# Design review: a minibinder against a gammaproteobacterial integrase

## The starting design and how it sits

The starting design is a 64-residue minibinder that lays a helix and a strand against an integrase from Gammaproteobacteria, or possibly a single domain of it.

Target sequence: MVSLSVNITNAAVISALIRAETLIMFLSAKGVQVKSVSLRHAQPVIRIARHAWCDEIKKQGRARFDHTGNDRFGRFRQGVYLDESGCRVVWSESIH

Starting binder sequence: MKRNIDEIIVEGDAGKPPRYTVTDAPDASAPSPHVVFRIRSGNDVEEWRAAARKVIEILREAEQ

The two are predicted to dock like this:
Amino acid sequence: MVSLSVNITNAAVISALIRAETLIMFLSAKGVQVKSVSLRHAQPVIRIARHAWCDEIKKQGRARFDHTGNDRFGRFRQGVYLDESGCRVVWSESIH
Amino acid sequence: MKRNIDEIIVEGDAGKPPRYTVTDAPDASAPSPHVVFRIRSGNDVEEWRAAARKVIEILREAEQ
């Protein structure tokens, strides 16, 4: 066995990647398309396409919304769900 | 000598190996690397798994 020294910030990133993998597998099993994954400060942010799963999270009162803006098709906001693993799931949806 | 990484960007094109772009931090003050995966449609889970394992390898090599 090779013993490697991993500094604390890299270990946090590696742990975060493992937690993100589990959540991505769950979302994929629900038919949710993952558009991108990013990690900043070792917190995974998983950007998904709008899906019925997002509506379920909203019905449960577990979604937050933090952006509003306009694009070519009207007003939009970003939905945010903080998973128990510490991952954030985000999606864009139109406001009408 | 320890390599301080600022950012790793992984870009996946359908049917091609991903591209990995590694940017070094200017000094050791950066708290942790920023890692970005841009996953295309298709079998994104398996591609993500392979890319994530490669990123882990890059981070481990940077510790040497």

All structures and binding outcomes here are computed predictions, not measurements.

The binder's third strand pairs with a target strand, through backbone hydrogen bonds from Val35 to target Leu39 and from Phe37 to target Val37. Nearby, binder His34 hydrogen-bonds to target Arg40, and binder Ser32 rests on target Thr9.

Along the binder's helix, Val45 meets target Met25, Trp48 lies between the target's helix and strand, and Arg49 forms a salt bridge with target Glu21. Further on, Ile56 covers target Ile14 and Leu17, Leu59 meets target Asn10 and Val13, and Glu63 hydrogen-bonds to target Asn7 and Asn10.

Each step makes one or two swaps in the best binder so far, called the incumbent.

## The helix face

Step 1 is Ala52Ile, in the middle of the helix, where alanine only grazes target Leu17. When it comes to this swap, predicted binding gets much better, and the variant becomes the incumbent. Ile52 packs against target Leu17 and Glu21, probably filling space that a methyl group leaves open. Its neighbours adjust: Val45 gains target Ile24 and Ser28, while Trp48 leaves target Leu17, Ala20 and Glu21 and picks up target Val34.

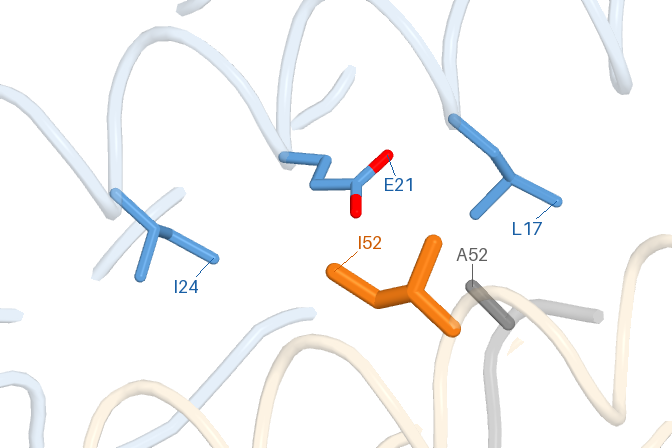
Ala52Ile beside target Leu17, Glu21 and Ile24, with the old side chain gray, the new one orange and target residues blue. In every panel, a dashed line is a polar contact in that particular model; the discussion ignores those that don't recur across predictions.

Step 2, Val45Ala + Ile56Ala, trims two helix residues, the first touching target Ile24, Met25 and Ser28, the second target Ile14 and Leu17. The computed consequence is that binding roughly holds, and the incumbent stays. Ala45 keeps target Met25, Ala56 only brushes its former partners, and binder Leu59 gains a backbone hydrogen bond to target Asn10. Neither larger side chain appears essential in this setting.

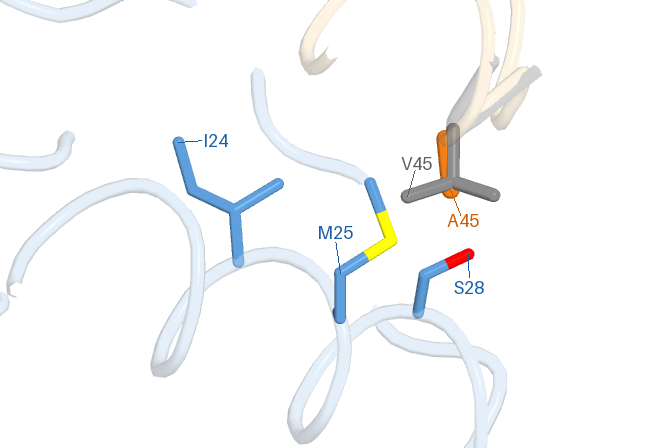
Val45Ala with target Ile24, Met25 and Ser28.

Step 3 is Leu59Ile + Glu63His. In the incumbent, Leu59 lies on target Val13 and Ile14, and Glu63 hydrogen-bonds to target Asn10. If the pair is applied, binding is expected to go down, so it is set aside. His63 keeps the hydrogen bond, Ile59 trades target Val13 for Asn10, and Trp48 loses target Lys35. Either a β-branched residue at this helix position or the lost charge could be responsible.

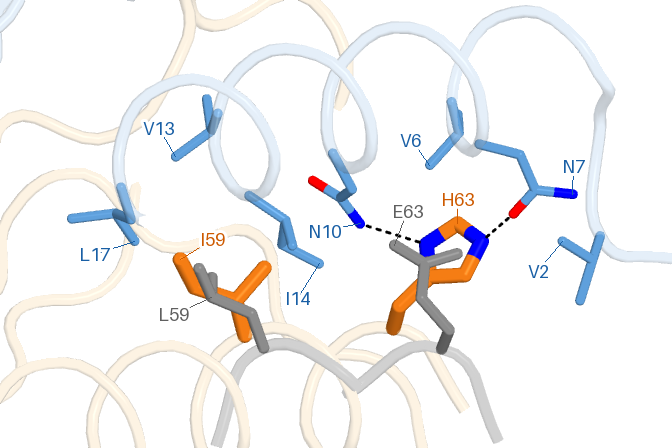
Leu59Ile + Glu63His among target residues including Asn7, Asn10, Val13 and Ile14.

Step 4, Ile52Tyr + Glu63Ser, replaces the isoleucine on target Leu17 and Glu21 and the glutamate on target Asn10. Under these swaps, modelled affinity goes down sharply. Tyr52 reaches target Ala20 and Ile24 as well, but Val45 loses target Ile24 and Trp48 loses target Lys35. Ser63 retains the hydrogen bond without the packing. The ring may crowd its neighbours, although its effect is not separated from the serine's.

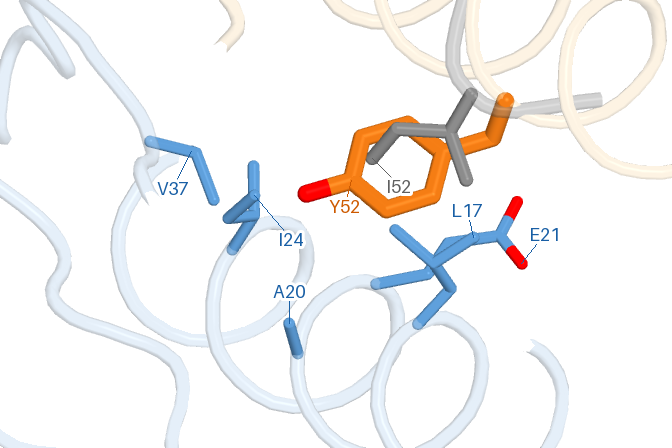
Ile52Tyr with target Leu17, Ala20, Glu21, Ile24 and Val37.

## Position 48 and the paired strands

Step 5 is Ala28Val + Trp48Glu. Loop residue Ala28 has no lasting target contact, whereas Trp48 spreads over target Ile24, Val34, Lys35, Ser36 and Val37. Predicted binding, given this pair, drops. Val28 just reaches target Met1 and binder Pro33 gains target Val13, but Glu48 only skims target Ile24, Lys35 and Val37. Losing the broad indole surface is the likely cost.

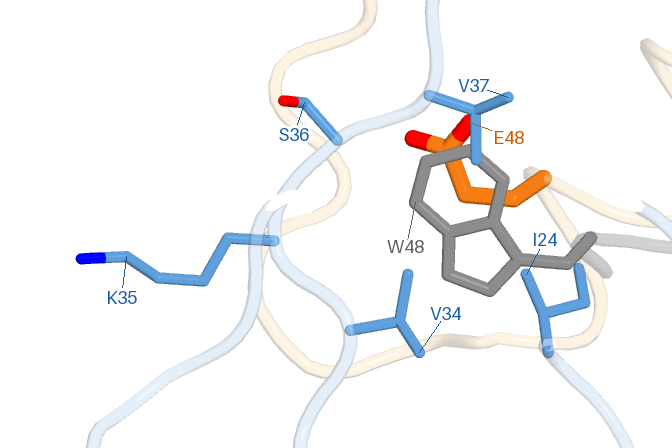
Trp48Glu with target Ile24 and Val34 through Val37.

Step 6, Ile39Arg + Trp48Ala, removes the same ring and changes a strand residue in faint contact with target Lys35. Versus the incumbent, this variant is predicted to be the weaker binder. Arg39 stays just as marginal, and Ala48 has no stable contact at all. The vacated patch is a plausible cause, though the arginine may contribute.

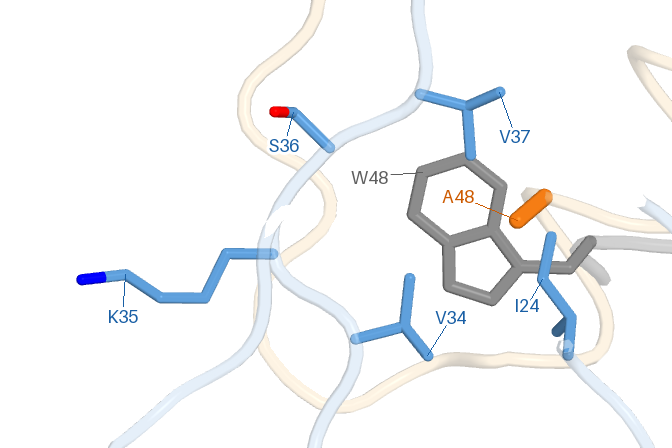
Trp48Ala with target Ile24 and Val34 through Val37.

Step 7 makes Trp48Glu alone, again replacing the ring between target Ile24 and the target strand. With this single swap, computed binding gets worse. Glu48 packs only against target Ile24, and binder Ser32 loosens from target Thr9. Here the loss belongs to position 48, presumably because a charged, flexible side chain covers this largely nonpolar patch poorly.

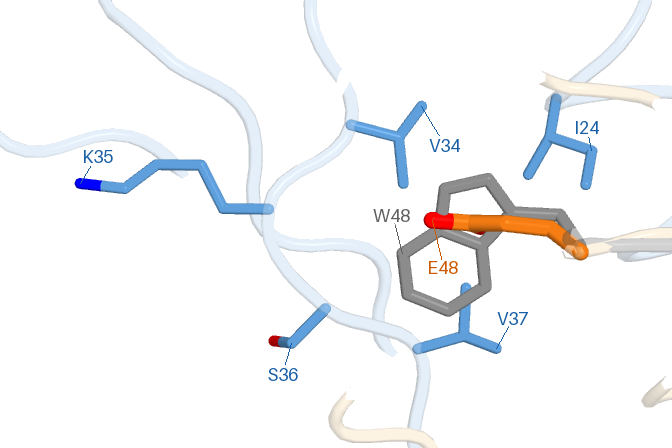
Trp48Glu beside target Ile24, Val34, Lys35, Ser36 and Val37.

Step 8 is His34Glu + Phe37Ile, on the binder's strand. His34 leans on target Arg40, and Phe37 on target Leu17 and Val37. The predicted consequence is that binding improves, and both swaps enter the incumbent. Glu34 forms a salt bridge with target Arg40, while Ile37 gives up the ring's packing but keeps the backbone hydrogen bond. Charge pairing and isoleucine's preference for strands could each help, and neither is tested alone.

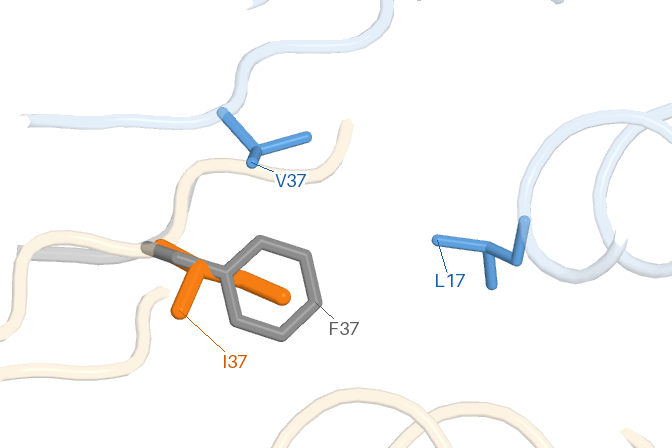
Phe37Ile with target Leu17 and Val37.

Step 9, Val45Gln + Trp48Val, alters the valine on target Ile24, Met25 and Ser28 along with the tryptophan on the target strand. If both are applied, binding is expected to go down. Gln45 contacts target Ser28 and Val34, Val48 scarcely reaches target Ile24 and Val37, and binder Asn43 loses target Gln33. Nonpolar character without size seems insufficient at 48, though the glutamine may share the blame.

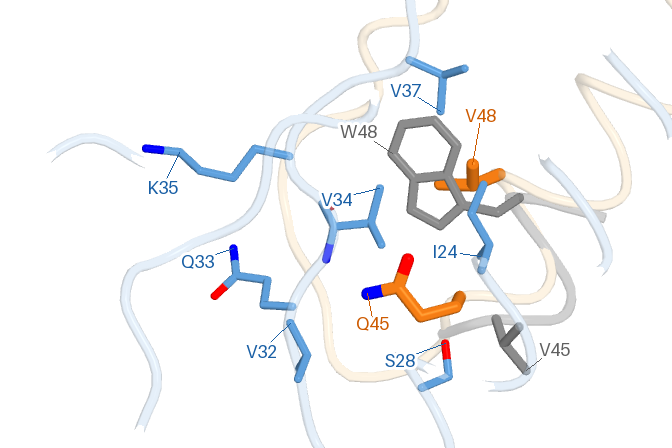
Val45Gln + Trp48Val among target residues including Ile24, Ser28, Gln33, Val34 and Val37.

Step 10 is Pro33Val + Trp48Tyr, changing that tryptophan and a loop proline in light contact with target Thr9, Asn10 and Val13. Under this pair, modelled affinity holds about steady, and the incumbent is retained. Val33 remains peripheral. Tyr48 covers target Val34, Ser36 and Val37 and hydrogen-bonds to the backbone of target Lys35, suggesting that another large aromatic can do the tryptophan's job.

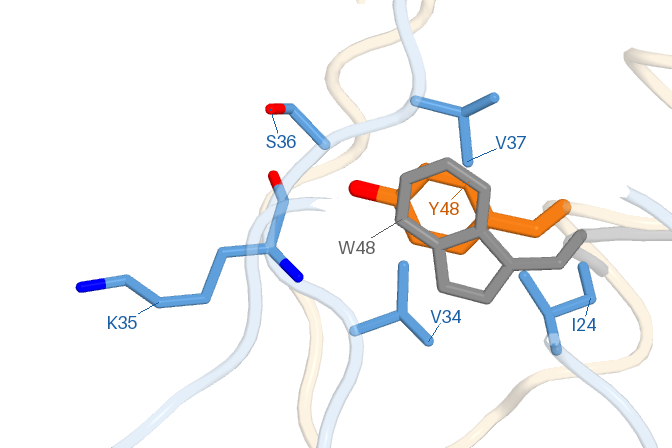
Trp48Tyr with target Ile24 and Val34 through Val37.

## The rim and the C-terminal half of the helix

Step 11 is Ser32His, at a loop serine that now sits loosely by target Thr9, Val13 and His41. Computed binding, given this swap, stays about level, so it is not kept. His32 settles against target Thr9 and His41, but extra contact at this edge apparently adds little.

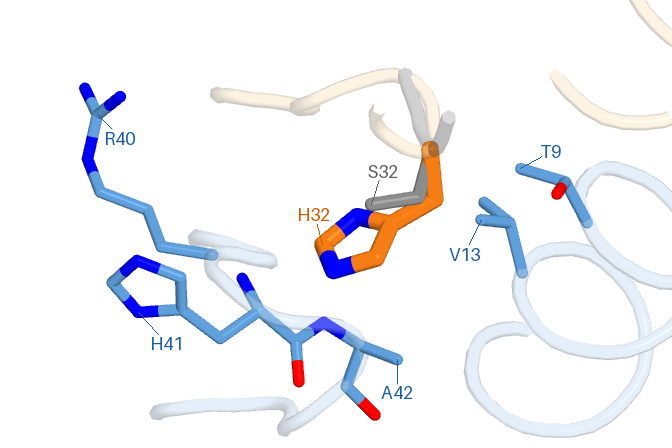
Ser32His with target Thr9, Val13, Arg40, His41 and Ala42.

Step 12, Arg60Glu + Ala62Leu, changes helix residues that only brush target Ile14 and Asn10, respectively. Versus the incumbent, the variant is predicted to be a far weaker binder. Glu60 still grazes target Ile14, and Leu62 makes no persistent contact. These contacts do not explain so large a loss; the charge reversal or an effect on the binder's own fold might.

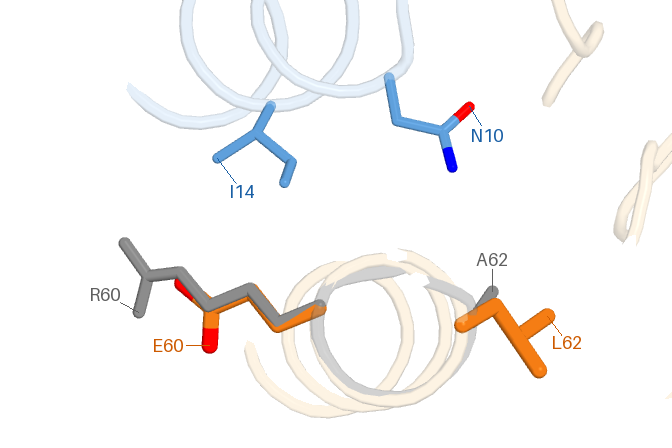
Arg60Glu + Ala62Leu with target Asn10 and Ile14.

Step 13 is Lys2Leu + Ile56Met. Binder Lys2 rests on target Asn7, and Ile56 on target Ile14 and Leu17. As for this pair, predicted binding stays roughly where it was, and the incumbent stands. Leu2 moves to target Val2, Met56 keeps both partners, and binder Arg60 closes onto target Ile14. Together with the earlier alanine, this suggests latitude in size at 56.

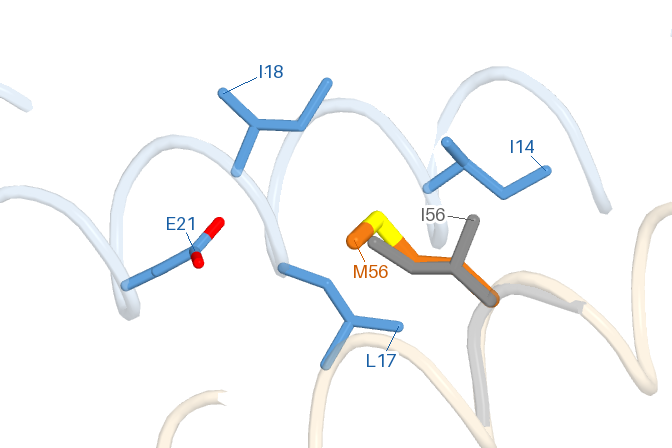
Ile56Met with target Ile14, Leu17, Ile18 and Glu21.

## Strand, helix and the connecting loop

Step 14, Ile39Phe + Trp48Asp, replaces the isoleucine near target Lys35 and the tryptophan spanning target Ile24 and Val34 through Val37. The modelled consequence is that binding worsens. Phe39 takes over that stretch and adds a backbone hydrogen bond to target Lys35, while Asp48 hardly reaches target Ile24 and binder Asn43 loses target Gln33. A ring supplied from the strand apparently cannot make up for aspartate at 48.

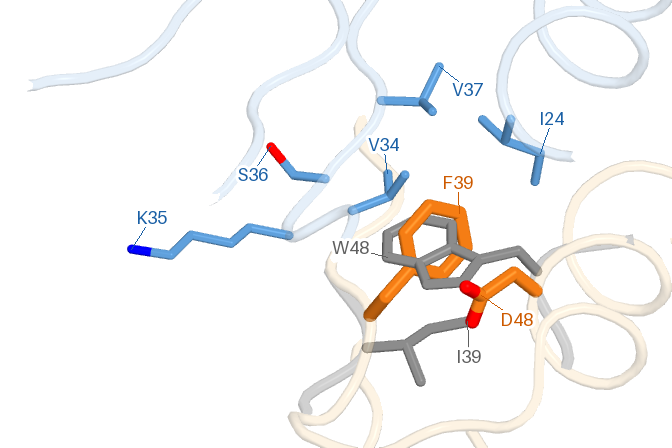
Ile39Phe + Trp48Asp with target Ile24 and Val34 through Val37.

Step 15 is Ile39Val alone, taking one carbon from the side chain that grazes target Lys35. If it is applied, binding is predicted to go down. Val39 makes the same faint contact, so the interface offers no explanation. Isoleucine may support the binder's own packing, which also means the swaps at 39 could have mattered in steps 6 and 14.

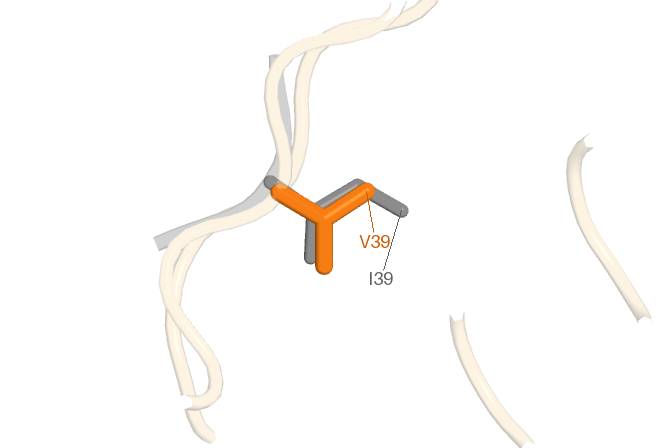
Ile39Val, with no target residue near enough to be drawn.

Step 16, Arg49Ser, shortens a helix residue that lies against target Met25 and forms a salt bridge with target Glu21. Under this swap, computed affinity holds about steady, and the incumbent keeps its arginine. Ser49 still touches target Glu21 and hydrogen-bonds to it, which may offset the lost charge pair.

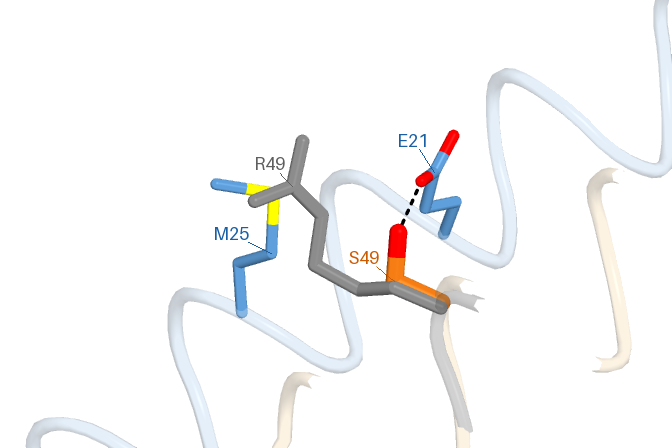
Arg49Ser with target Glu21 and Met25.

Step 17 is Ile37Tyr + Ile56Val. Ile37 pairs through its backbone with target Val37, and Ile56 covers target Ile14 and Leu17. Predicted binding, given these swaps, drops steeply. Yet those contacts survive, and Tyr37 adds packing against target Val37, leaving the loss unexplained. Since 56 tolerates other swaps, suspicion falls on the bulk and hydroxyl of tyrosine, though valine is not cleared.

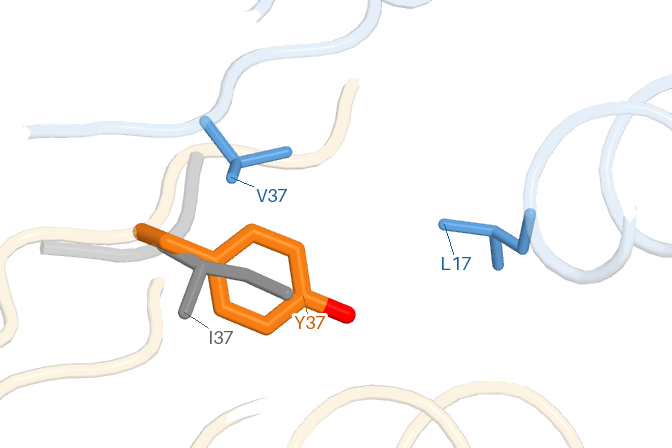
Ile37Tyr with target Leu17 and Val37.

Step 18, Ser41Asn + Gly42Ser, lies in the loop joining strand to helix. Ser41 has no regular target contact, and Gly42 skims target Gln33 and Val34. Versus the incumbent, the variant is predicted to be the stronger binder, and both swaps are kept. Asn41 lightly meets target Gln33, Ser42 retains the glycine's faint contacts, and Trp48 loses target Ile24. Little here accounts for the gain; a less flexible loop is one possibility.

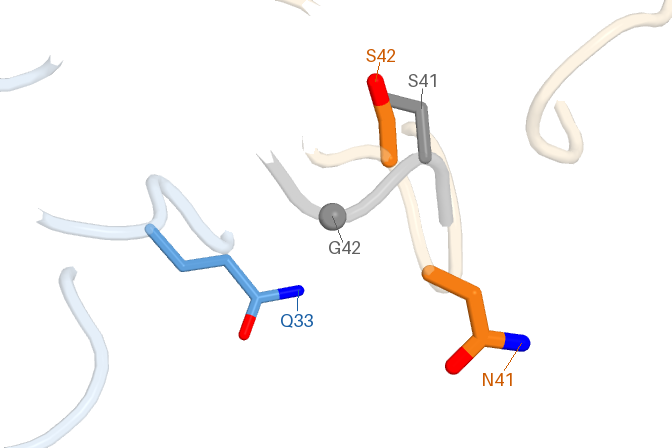
Ser41Asn + Gly42Ser with target Gln33.

## The whole interface

The best design of the series carries His34Glu + Phe37Ile + Ser41Asn + Gly42Ser + Ala52Ile. It is predicted to bind far better than the start, and its interface is modelled with confidence.

Final binder sequence: MKRNIDEIIVEGDAGKPPRYTVTDAPDASAPSPEVVIRIRNSNDVEEWRAAIRKVIEILREAEQ

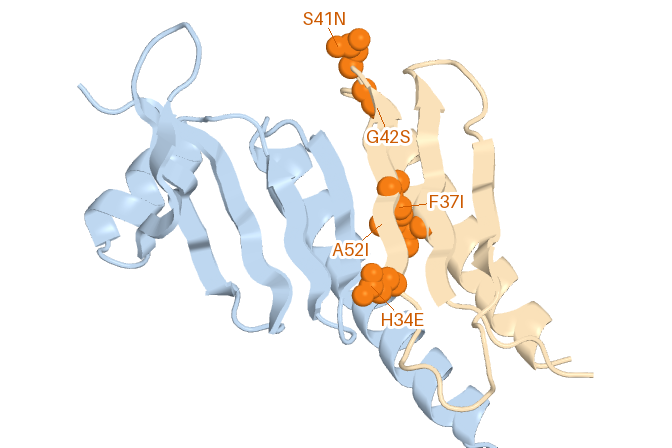
The whole final complex, with the target pale blue, the binder pale orange and side chains that differ from the start as orange spheres.

The predictions favor a binder helix with a nonpolar face over target Val13, Ile14, Leu17, Ile24 and Met25. Isoleucine at binder position 52 gives the clearest single gain, with Val45, Val55, Ile56 and Leu59 completing the face and Glu63 meeting target Asn10. Position 48 calls for a large aromatic, tryptophan or tyrosine, against target Val34 through Val37. Binder Arg49 and Arg53 pair with target Glu21, although serine serves about as well at 49. Binder positions 32, 45 and 56 also show latitude.

On the strand, the predictions favor backbone pairing from binder positions 35 and 37, with Glu34 facing target Arg40 in combination with Ile37. They also favor keeping Ile39 and placing Asn41 and Ser42 together in the loop.

They argue against small or acidic residues at 48, valine at 39, and Leu59Ile + Glu63His. The largest predicted losses come from Ile52Tyr + Glu63Ser, Arg60Glu + Ala62Leu and Ile37Tyr + Ile56Val, which are best avoided as pairs until their halves are tested separately.